# A nanobody against a TrkA domain protein

The target was a TrkA domain protein from Amycolatopsis.

Target sequence: METESHRLPGHRRVHHVRTRSGEHLAVLHSGAGRSLLLYGTDDPDTPERSIALDGDEADRIAELLHAEPIRDRLDDLERRLDGLAC

Starting nanobody, numbered sequentially along the chain: EVQLVESGGGLVQPGGSLRLSCAASGRTSSTFEKGWYRQAPGKGRELVAGIETKSGSTGYADSVKGRFTISRDNAKNTLYLQMNSLRPEDTAVYYCAFLRVGGFGRSRDDLVYWGQGTLVTVSS

The predicted pose of the binder on its target:
């Protein structure tokens, strides 16, 4: 995964991301809010779509992206360890 | 190349109103957001209001919400800021800006086009 960041006027920043599969997206930081900028293949300089998130929405999406499966796997491992201790 | 020319600034009493205009010329493709910024003496530039080009979604600084309205006329390539209930704290040079968010390997110098600014003074 590659990232590149730029400062923008108004105390904002944009973070460009290219995944290992070659997909391009960006995250625009504006105060507590975040915008997801989705790029297509035709114009690498202009996002195809923008999804604006307020701070609460951005926090919720960040939680969805975090390792909830890892937490579930830790819970499962704890159950397995309890069974072995018997 | 993009050129932006602001107009409509001036001296106004507290509680008064002004309407700023920004006439754009040149290539404005790839503009992500059209916006108004302001700079008070001795301070940095702050974002006042913006319109996202594709969606038309608007955003405002908390200090101006409910008092200022951004709008545009795409046929005239013109951006407006209606400023109502003006306060002495709104005194600043107001700048029109066309913002691009760029891509990988892009120069920062190509991301923002600025106007020359128009002075707004709110004083009794």
């Amino acid at each position: 995964m590659e990232t590149e960041s730029h400062r923008l006027p108004g105390h904002r920043r944009v973070h460009h991301v290219r995944t290992r599969s070659g997909e391009h997206l960006a995250v625009l930081h504006s105060g507590a809010g975040r915008s997801l900028l989705l790029y297509g293949t035709d114009d690498p300089d202009t996002p195809e779509r923008s999804i604006a998130l307020d701070g609460d929405e951005a926090d919720r999406i960040a939680e969805l992206l975090h390792a909830e499966p890892i937490r579930d796997r830790l819970d499962d491992l704890e159950r397995r360890l309890d069974g072995l201790a018997c | 190349e993009v050129q932006l020319v602001e107009s409509g600034g001036g001296l106004v009493q507290p509680g008064g109103s002004l309407r700023l205009s920004c006439a754009a010329s040149g290539r404005t493709s790839s503009t992500f957001e059209k916006g108004w910024y302001r700079q008070a003496p001795g301070k940095g530039r702050e974002l006042v209001a913006g319109i996202e080009t594709k969606s038309g979604s608007t955003g405002y600084a908390d200090s101006v919400k409910g008092r200022f309205t951004i709008s545009r006329d795409n046929a005239k390539n013109t951006l407006y800021l209606q400023m109502n209930s003006l306060r002495p704290e709104d005194t600043a040079v107001y700048y029109c800006a066309f913002l691009r968010v760029g891509g990988f390997g892009r120069s920062r110098d190509d991301l923002v086009y600025w106007g020359q600014g128009t002075l707004v003074t709110v004083s009794s």

All structures and outcomes described here were predicted by a structural model and, however plausible, have not been checked by experiment.

1. The swap L99W, in the nanobody's CDR3, came out far behind the starting design in the prediction. Leu99 had rested against the target's Leu8, a pairing of two aliphatic side chains. With tryptophan, the model could no longer place the nanobody reliably. The broad, rigid indole was probably too large for the space, and the starting design remained the baseline.

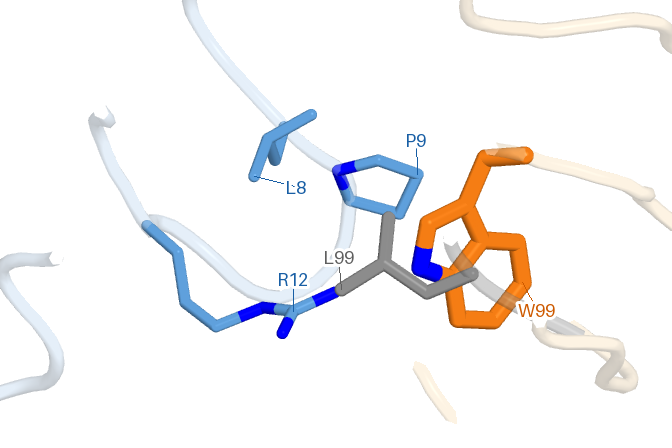
L99W beside target Leu8, Pro9 and Arg12, with the old side chain in gray, the new one in orange and the target's residues in blue. Only one of the repeated predictions is pictured each time, with dashes for its possible hydrogen bonds; some don't hold up in repeat predictions, and the text doesn't count them.

2. With E33D in CDR1, the design fell far behind the baseline. Glu33 had formed a salt bridge with the target's Arg12, and the aspartate version gave no dependable complex. Aspartate keeps the negative charge but is one methylene shorter, which suggests that this bridge depended on reach as well as charge.

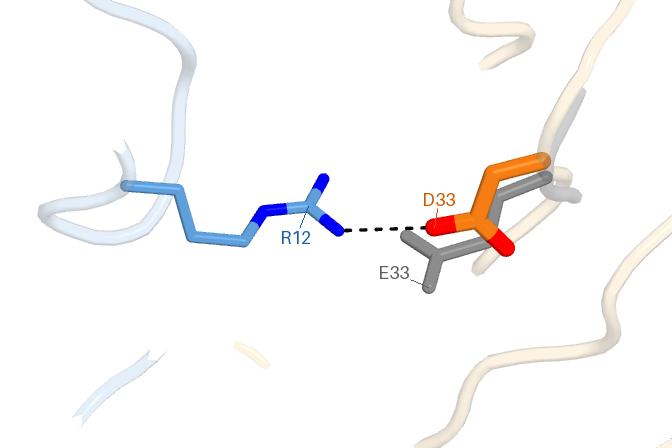
E33D shown with target Arg12.

3. F32K + V101I + F104I finished far behind in the prediction. In CDR1, Phe32 had lain against target Leu28, Leu37 and Pro47. In CDR3, Val101 had shared the last two partners and made a backbone hydrogen bond to target His16, while Phe104 had covered target Glu2, Thr3, Glu4, His16, Val17, Arg18 and His24. No reliable arrangement emerged for the variant. A charge on a nonpolar patch and the loss of two aromatic rings were plausible costs, but no single swap could be blamed.

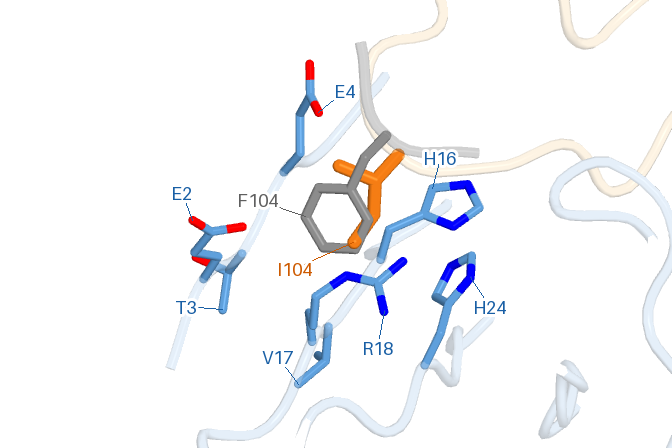
F104I among target Glu2, Thr3, Glu4, His16, Val17, Arg18 and His24.

4. L99D left the design behind the baseline. Leucine's contact with target Leu8 gave way to an uncertain placement of the whole nanobody. A carboxylate is costly to strip of water and offers little to a neighboring leucine. Taken with the tryptophan result, this suggested that the position suited a nonpolar side chain of moderate size.

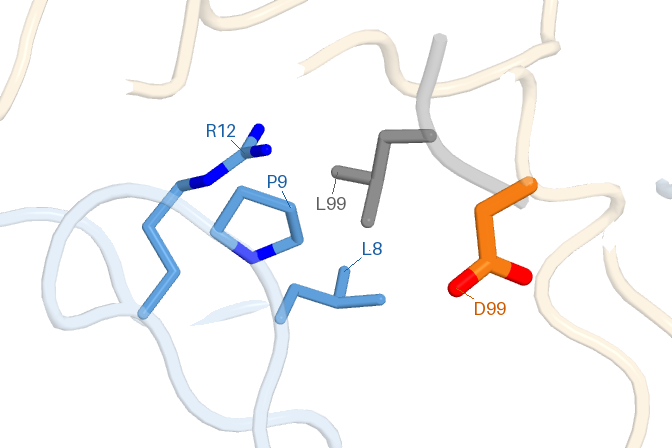
L99D next to target Leu8, Pro9 and Arg12.

5. The prediction put L99N + V101F + G105S, all in CDR3, far behind. In the baseline, Leu99 met target Leu8, Val101 met Leu37 and Pro47, and the backbone of Gly105 was hydrogen-bonded to Glu4. The variant had no trustworthy structure to compare with these contacts. A polar amide at 99, a bulky ring at 101 or a less flexible backbone at 105 could each have contributed.

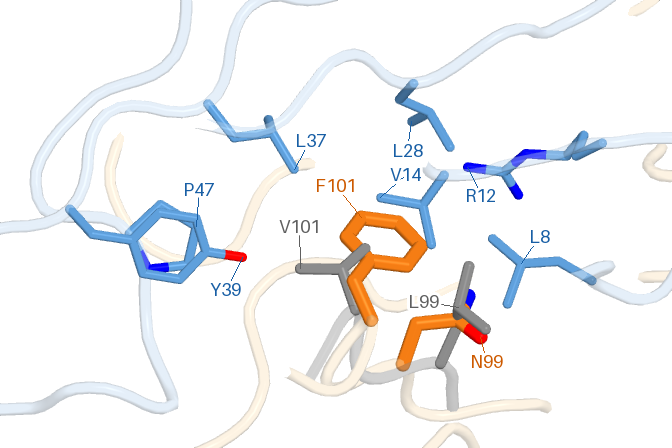
V101F and L99N with target Leu8, Arg12, Val14, Leu28, Leu37, Tyr39 and Pro47.

6. E52S + G102L + F104N also came out far behind. Glu52 in CDR2 had made a hydrogen bond to target Ser50, the backbone of Gly102 had made one to Tyr39, and Phe104 had supplied its broad contact. The model found no convincing way to dock the variant. The swaps shortened a polar side chain, added bulk within the loop and removed a ring, and their effects could not be separated.

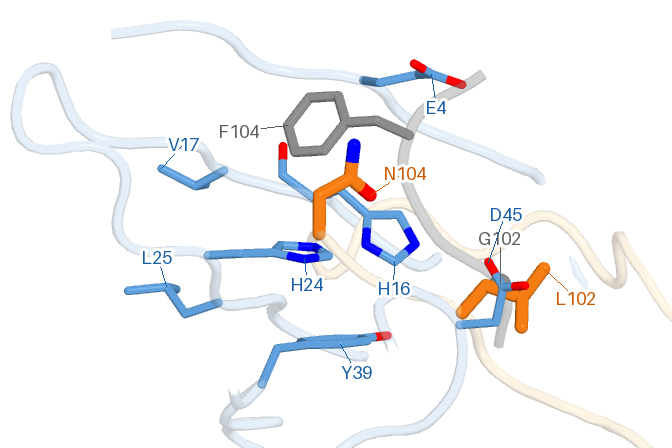
F104N and G102L, laid onto the earlier design's pose, near target Glu4, His16, Val17, His24, Tyr39 and Asp45.

7. V101L came out ahead in the prediction and became the baseline. Like valine, Leu101 made a backbone hydrogen bond to target His16 and lay against Pro47, though it gave up the contact with Leu37. Nearby, the nanobody's Leu99 gained a contact with target Pro9, and Gly102 lost its bond to Tyr39. Leucine is longer and branches farther from the backbone, so it may have seated the loop more comfortably, but this mixed exchange of contacts did not settle the reason.

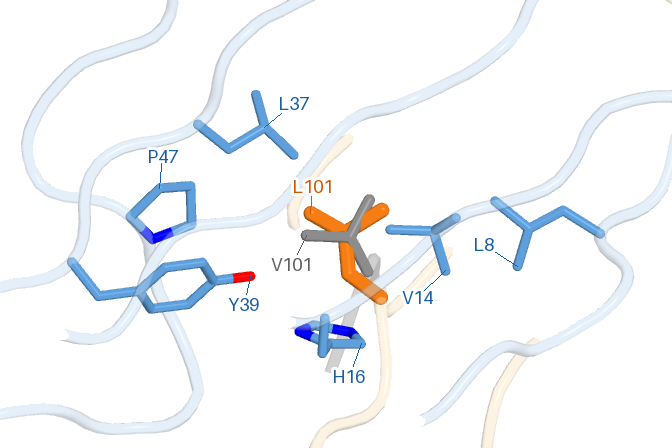
V101L surrounded by target Leu8, Val14, His16, Leu37, Tyr39 and Pro47.

8. The CDR2 swap T53L finished about level with the baseline and was not kept. Neither threonine nor leucine made lasting contact with the target. The nanobody's Lys54 came to rest against target Glu48, while its Leu47 and Leu99 lost their contacts with Arg12 and Pro9, respectively. The added nonpolar surface apparently had no partner to make use of it.

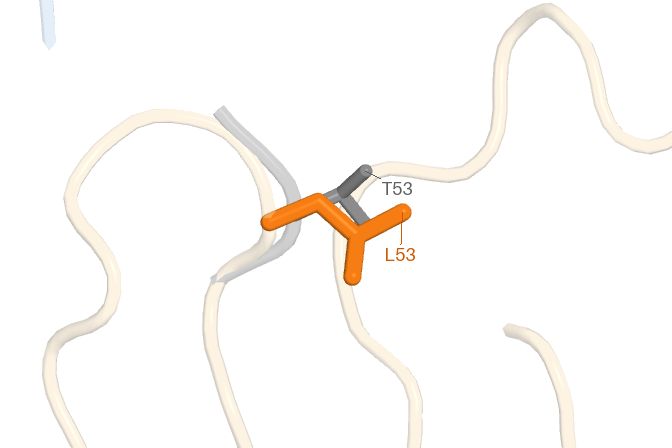
T53L, with no target residue close enough to be drawn.

9. F104S dropped the design far behind. Phe104 had spanned the target's Glu2 to Glu4, His16 to Arg18, and His24, and with serine the predicted complex became unreliable. A flat ring can lie against backbone and against the carbon portions of polar side chains, a surface that serine is too small to cover. Made alone, this swap pointed to Phe104 as an anchor of the interface.

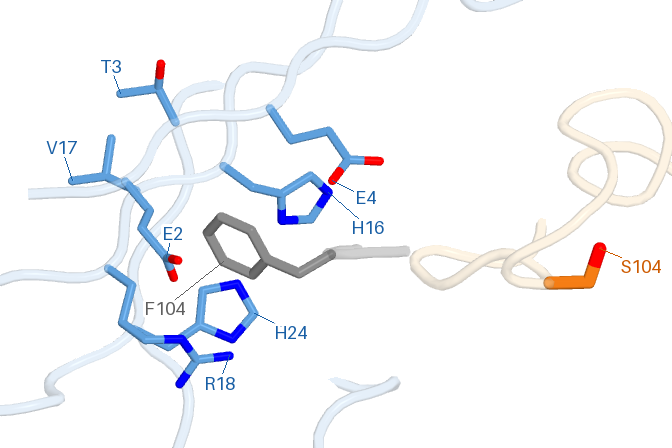
F104S, laid onto the earlier design's pose, with target Glu2, Thr3, Glu4, His16, Val17, Arg18 and His24.

10. With L101D, the prediction placed the design far behind the baseline. Leu101 had touched target Pro47 and bonded through its backbone to His16, whereas the aspartate variant could not be positioned with confidence. Aspartate has the same backbone groups, so the likely difficulty was its charge among the target's nonpolar Leu8, Val14, Leu37 and Pro47.

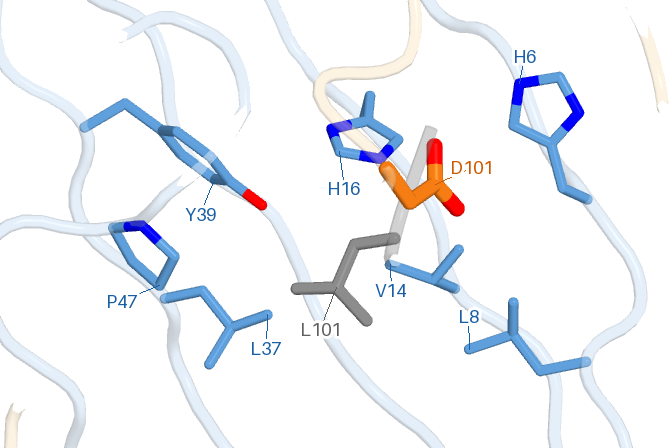
L101D amid target His6, Leu8, Val14, His16, Leu37, Tyr39 and Pro47.

11. T31V in CDR1 moved the design ahead and was carried forward. Neither residue touched the target consistently. The nanobody's Ser30 gained a contact with target Asp45, Gly102 gained a backbone hydrogen bond to His16, and the backbone bond to Glu4 passed from Gly105 to Phe104. Leu99 lost its contact with Pro9. Exchanging a hydroxyl for a methyl preserves the side chain's shape, and the benefit was probably indirect, arising from how the loops settled.

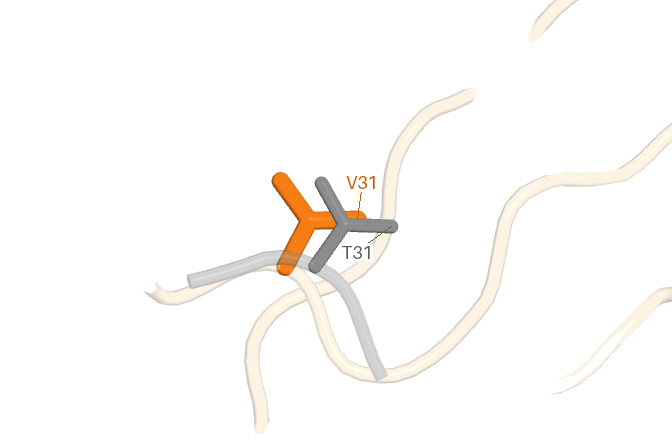
T31V, with no target residue near enough to appear.

12. R106S in CDR3 came out neither ahead nor behind, and the baseline kept its arginine. Arg106 had lain against target Pro44 and Asp45 and formed a salt bridge with the latter, while serine made no persistent contact. That bridge evidently added little to the prediction, unlike the one from Glu33. An ion pair can gain scarcely more than its partners give up in contact with water, which may have been the case here.

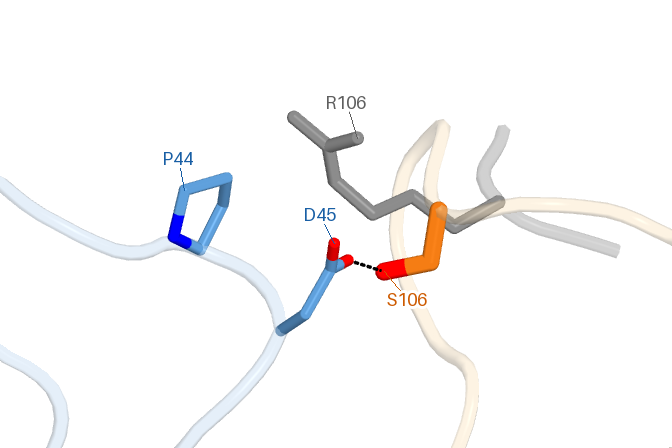
R106S near target Pro44 and Asp45.

13. G103T in CDR3 came out behind the baseline. Gly103 had only grazed target Glu4, His6 and His16. Threonine also brushed His24, Pro44 and Asp45, without making a firm contact. The backbone bond to Glu4 returned from Phe104 to Gly105, and Ser30 lost its contact with Asp45. The branched side chain may have crowded the loop or restricted its shape.

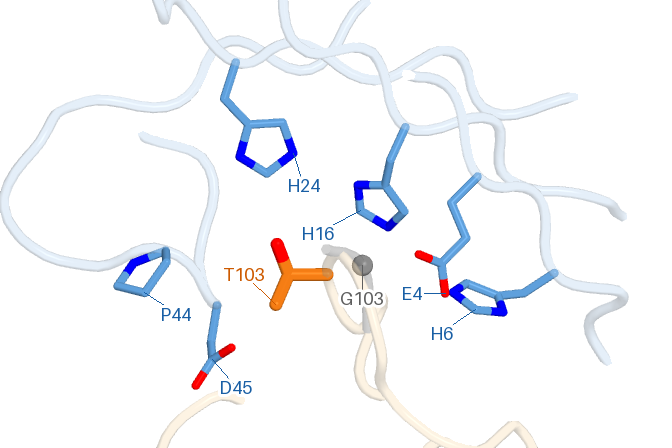
G103T with target Glu4, His6, His16, His24, Pro44 and Asp45.

14. G103A likewise fell behind in the prediction. Alanine lightly touched target Glu4, Pro44 and Asp45 but no longer His6 or His16, and the bond to Glu4 again shifted from Phe104 to Gly105. Since even a methyl group was unfavorable, the position probably needed the small size or backbone freedom of glycine.

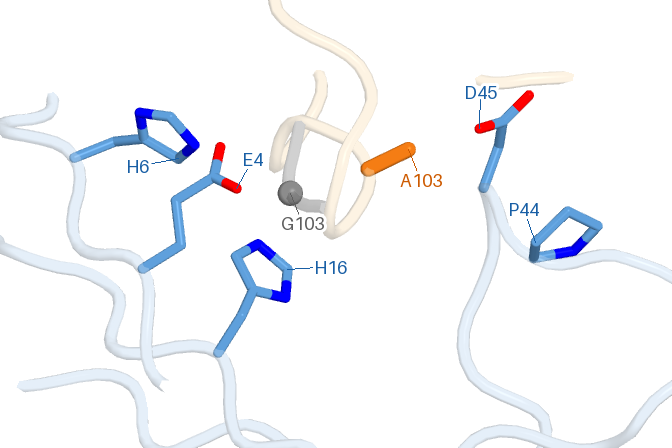
G103A beside target Glu4, His6, His16, Pro44 and Asp45.

15. S55N + G105R + V112A came out ahead and became the baseline. In CDR3, Gly105 had only skimmed target Glu4, whereas Arg105 formed a salt bridge with Asp45, and Arg106 lost its own. Gly103 gained backbone hydrogen bonds to target His6 and His16, while Gly102 and Phe104 lost theirs to His16 and Glu4. Ala112 retained only a trace of valine's contact with target Pro9, which Leu99 now reached again. In CDR2, Asn55 just touched target Ser50, where serine had had no regular partner. The relocated bridge and rearranged backbone bonds may have secured the loop, but none of the swaps was tried alone.

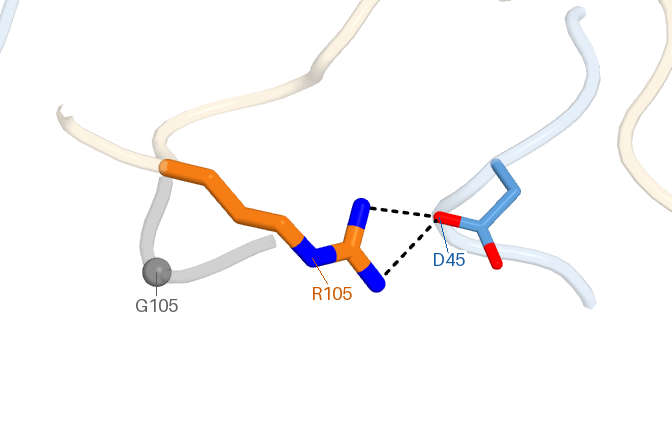
G105R shown with target Asp45.

16. S30T + R100H + F104L finished behind in the prediction, and the baseline stood. Thr30 kept serine's contact with target Asp45, and His100, like the arginine before it, only grazed Leu8. Leu104 retained most of phenylalanine's partners but lost Glu4. This fitted the idea that a large nonpolar side chain could hold the site while a ring covered it more fully, although the other two swaps may have shared in the decline.

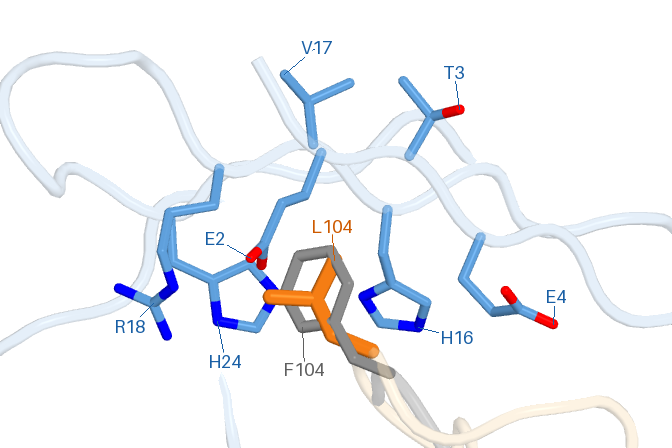
F104L against target Glu2, Thr3, Glu4, His16, Val17, Arg18 and His24.

The best design overall was design 15, which carried T31V + S55N + V101L + G105R + V112A. It came out far ahead of the starting nanobody in the prediction, and its interface was modelled with confidence.

Final sequence: EVQLVESGGGLVQPGGSLRLSCAASGRTSSVFEKGWYRQAPGKGRELVAGIETKNGSTGYADSVKGRFTISRDNAKNTLYLQMNSLRPEDTAVYYCAFLRLGGFRRSRDDLAYWGQGTLVTVSS

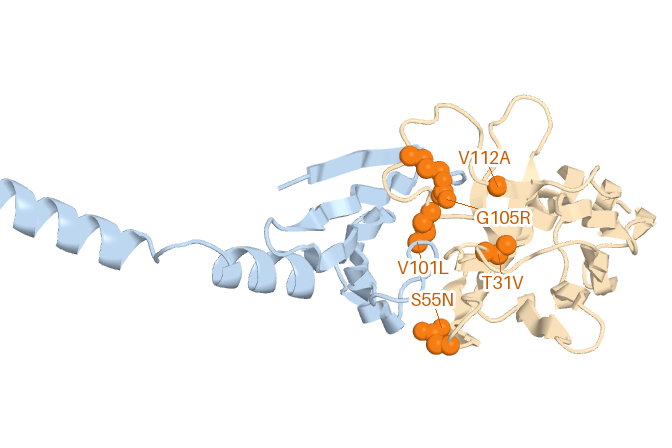
The whole final complex, with the target in pale blue, the nanobody in pale orange and the side chains that differ from the start as orange spheres.

Against this target, the predictions favored an interface carried mainly by CDR3. They favored phenylalanine at binder position 104, spread across the target's strand residues from Glu2 to Glu4, His16 to Arg18, and His24. They also favored medium-sized aliphatic side chains, with leucine at 99 against target Leu8 and Pro9 and leucine at 101 against Pro47. Glycine was preferred at 103, where the backbone bonded to target His6 and His16. The binder's Phe32, Tyr37, Leu111 and Trp114 added packing, and Glu52 bonded to target Ser50, though none of these was tested alone.

Among the charged contacts, the predictions favored the full reach of glutamate at binder position 33 toward target Arg12. Arginine at 105 paired with target Asp45 in the best design, but its separate worth was unknown, and the earlier bridge from 106 had been dispensable. Away from the contact surface, valine was preferred to threonine at 31, while leucine at 53 made no difference. The changes to avoid, as far as the model could tell, were a negative charge at 99 or 101, a side chain as bulky as tryptophan at 99, a shorter acid at 33, even a small side chain at 103, and a small polar residue in place of the ring at 104.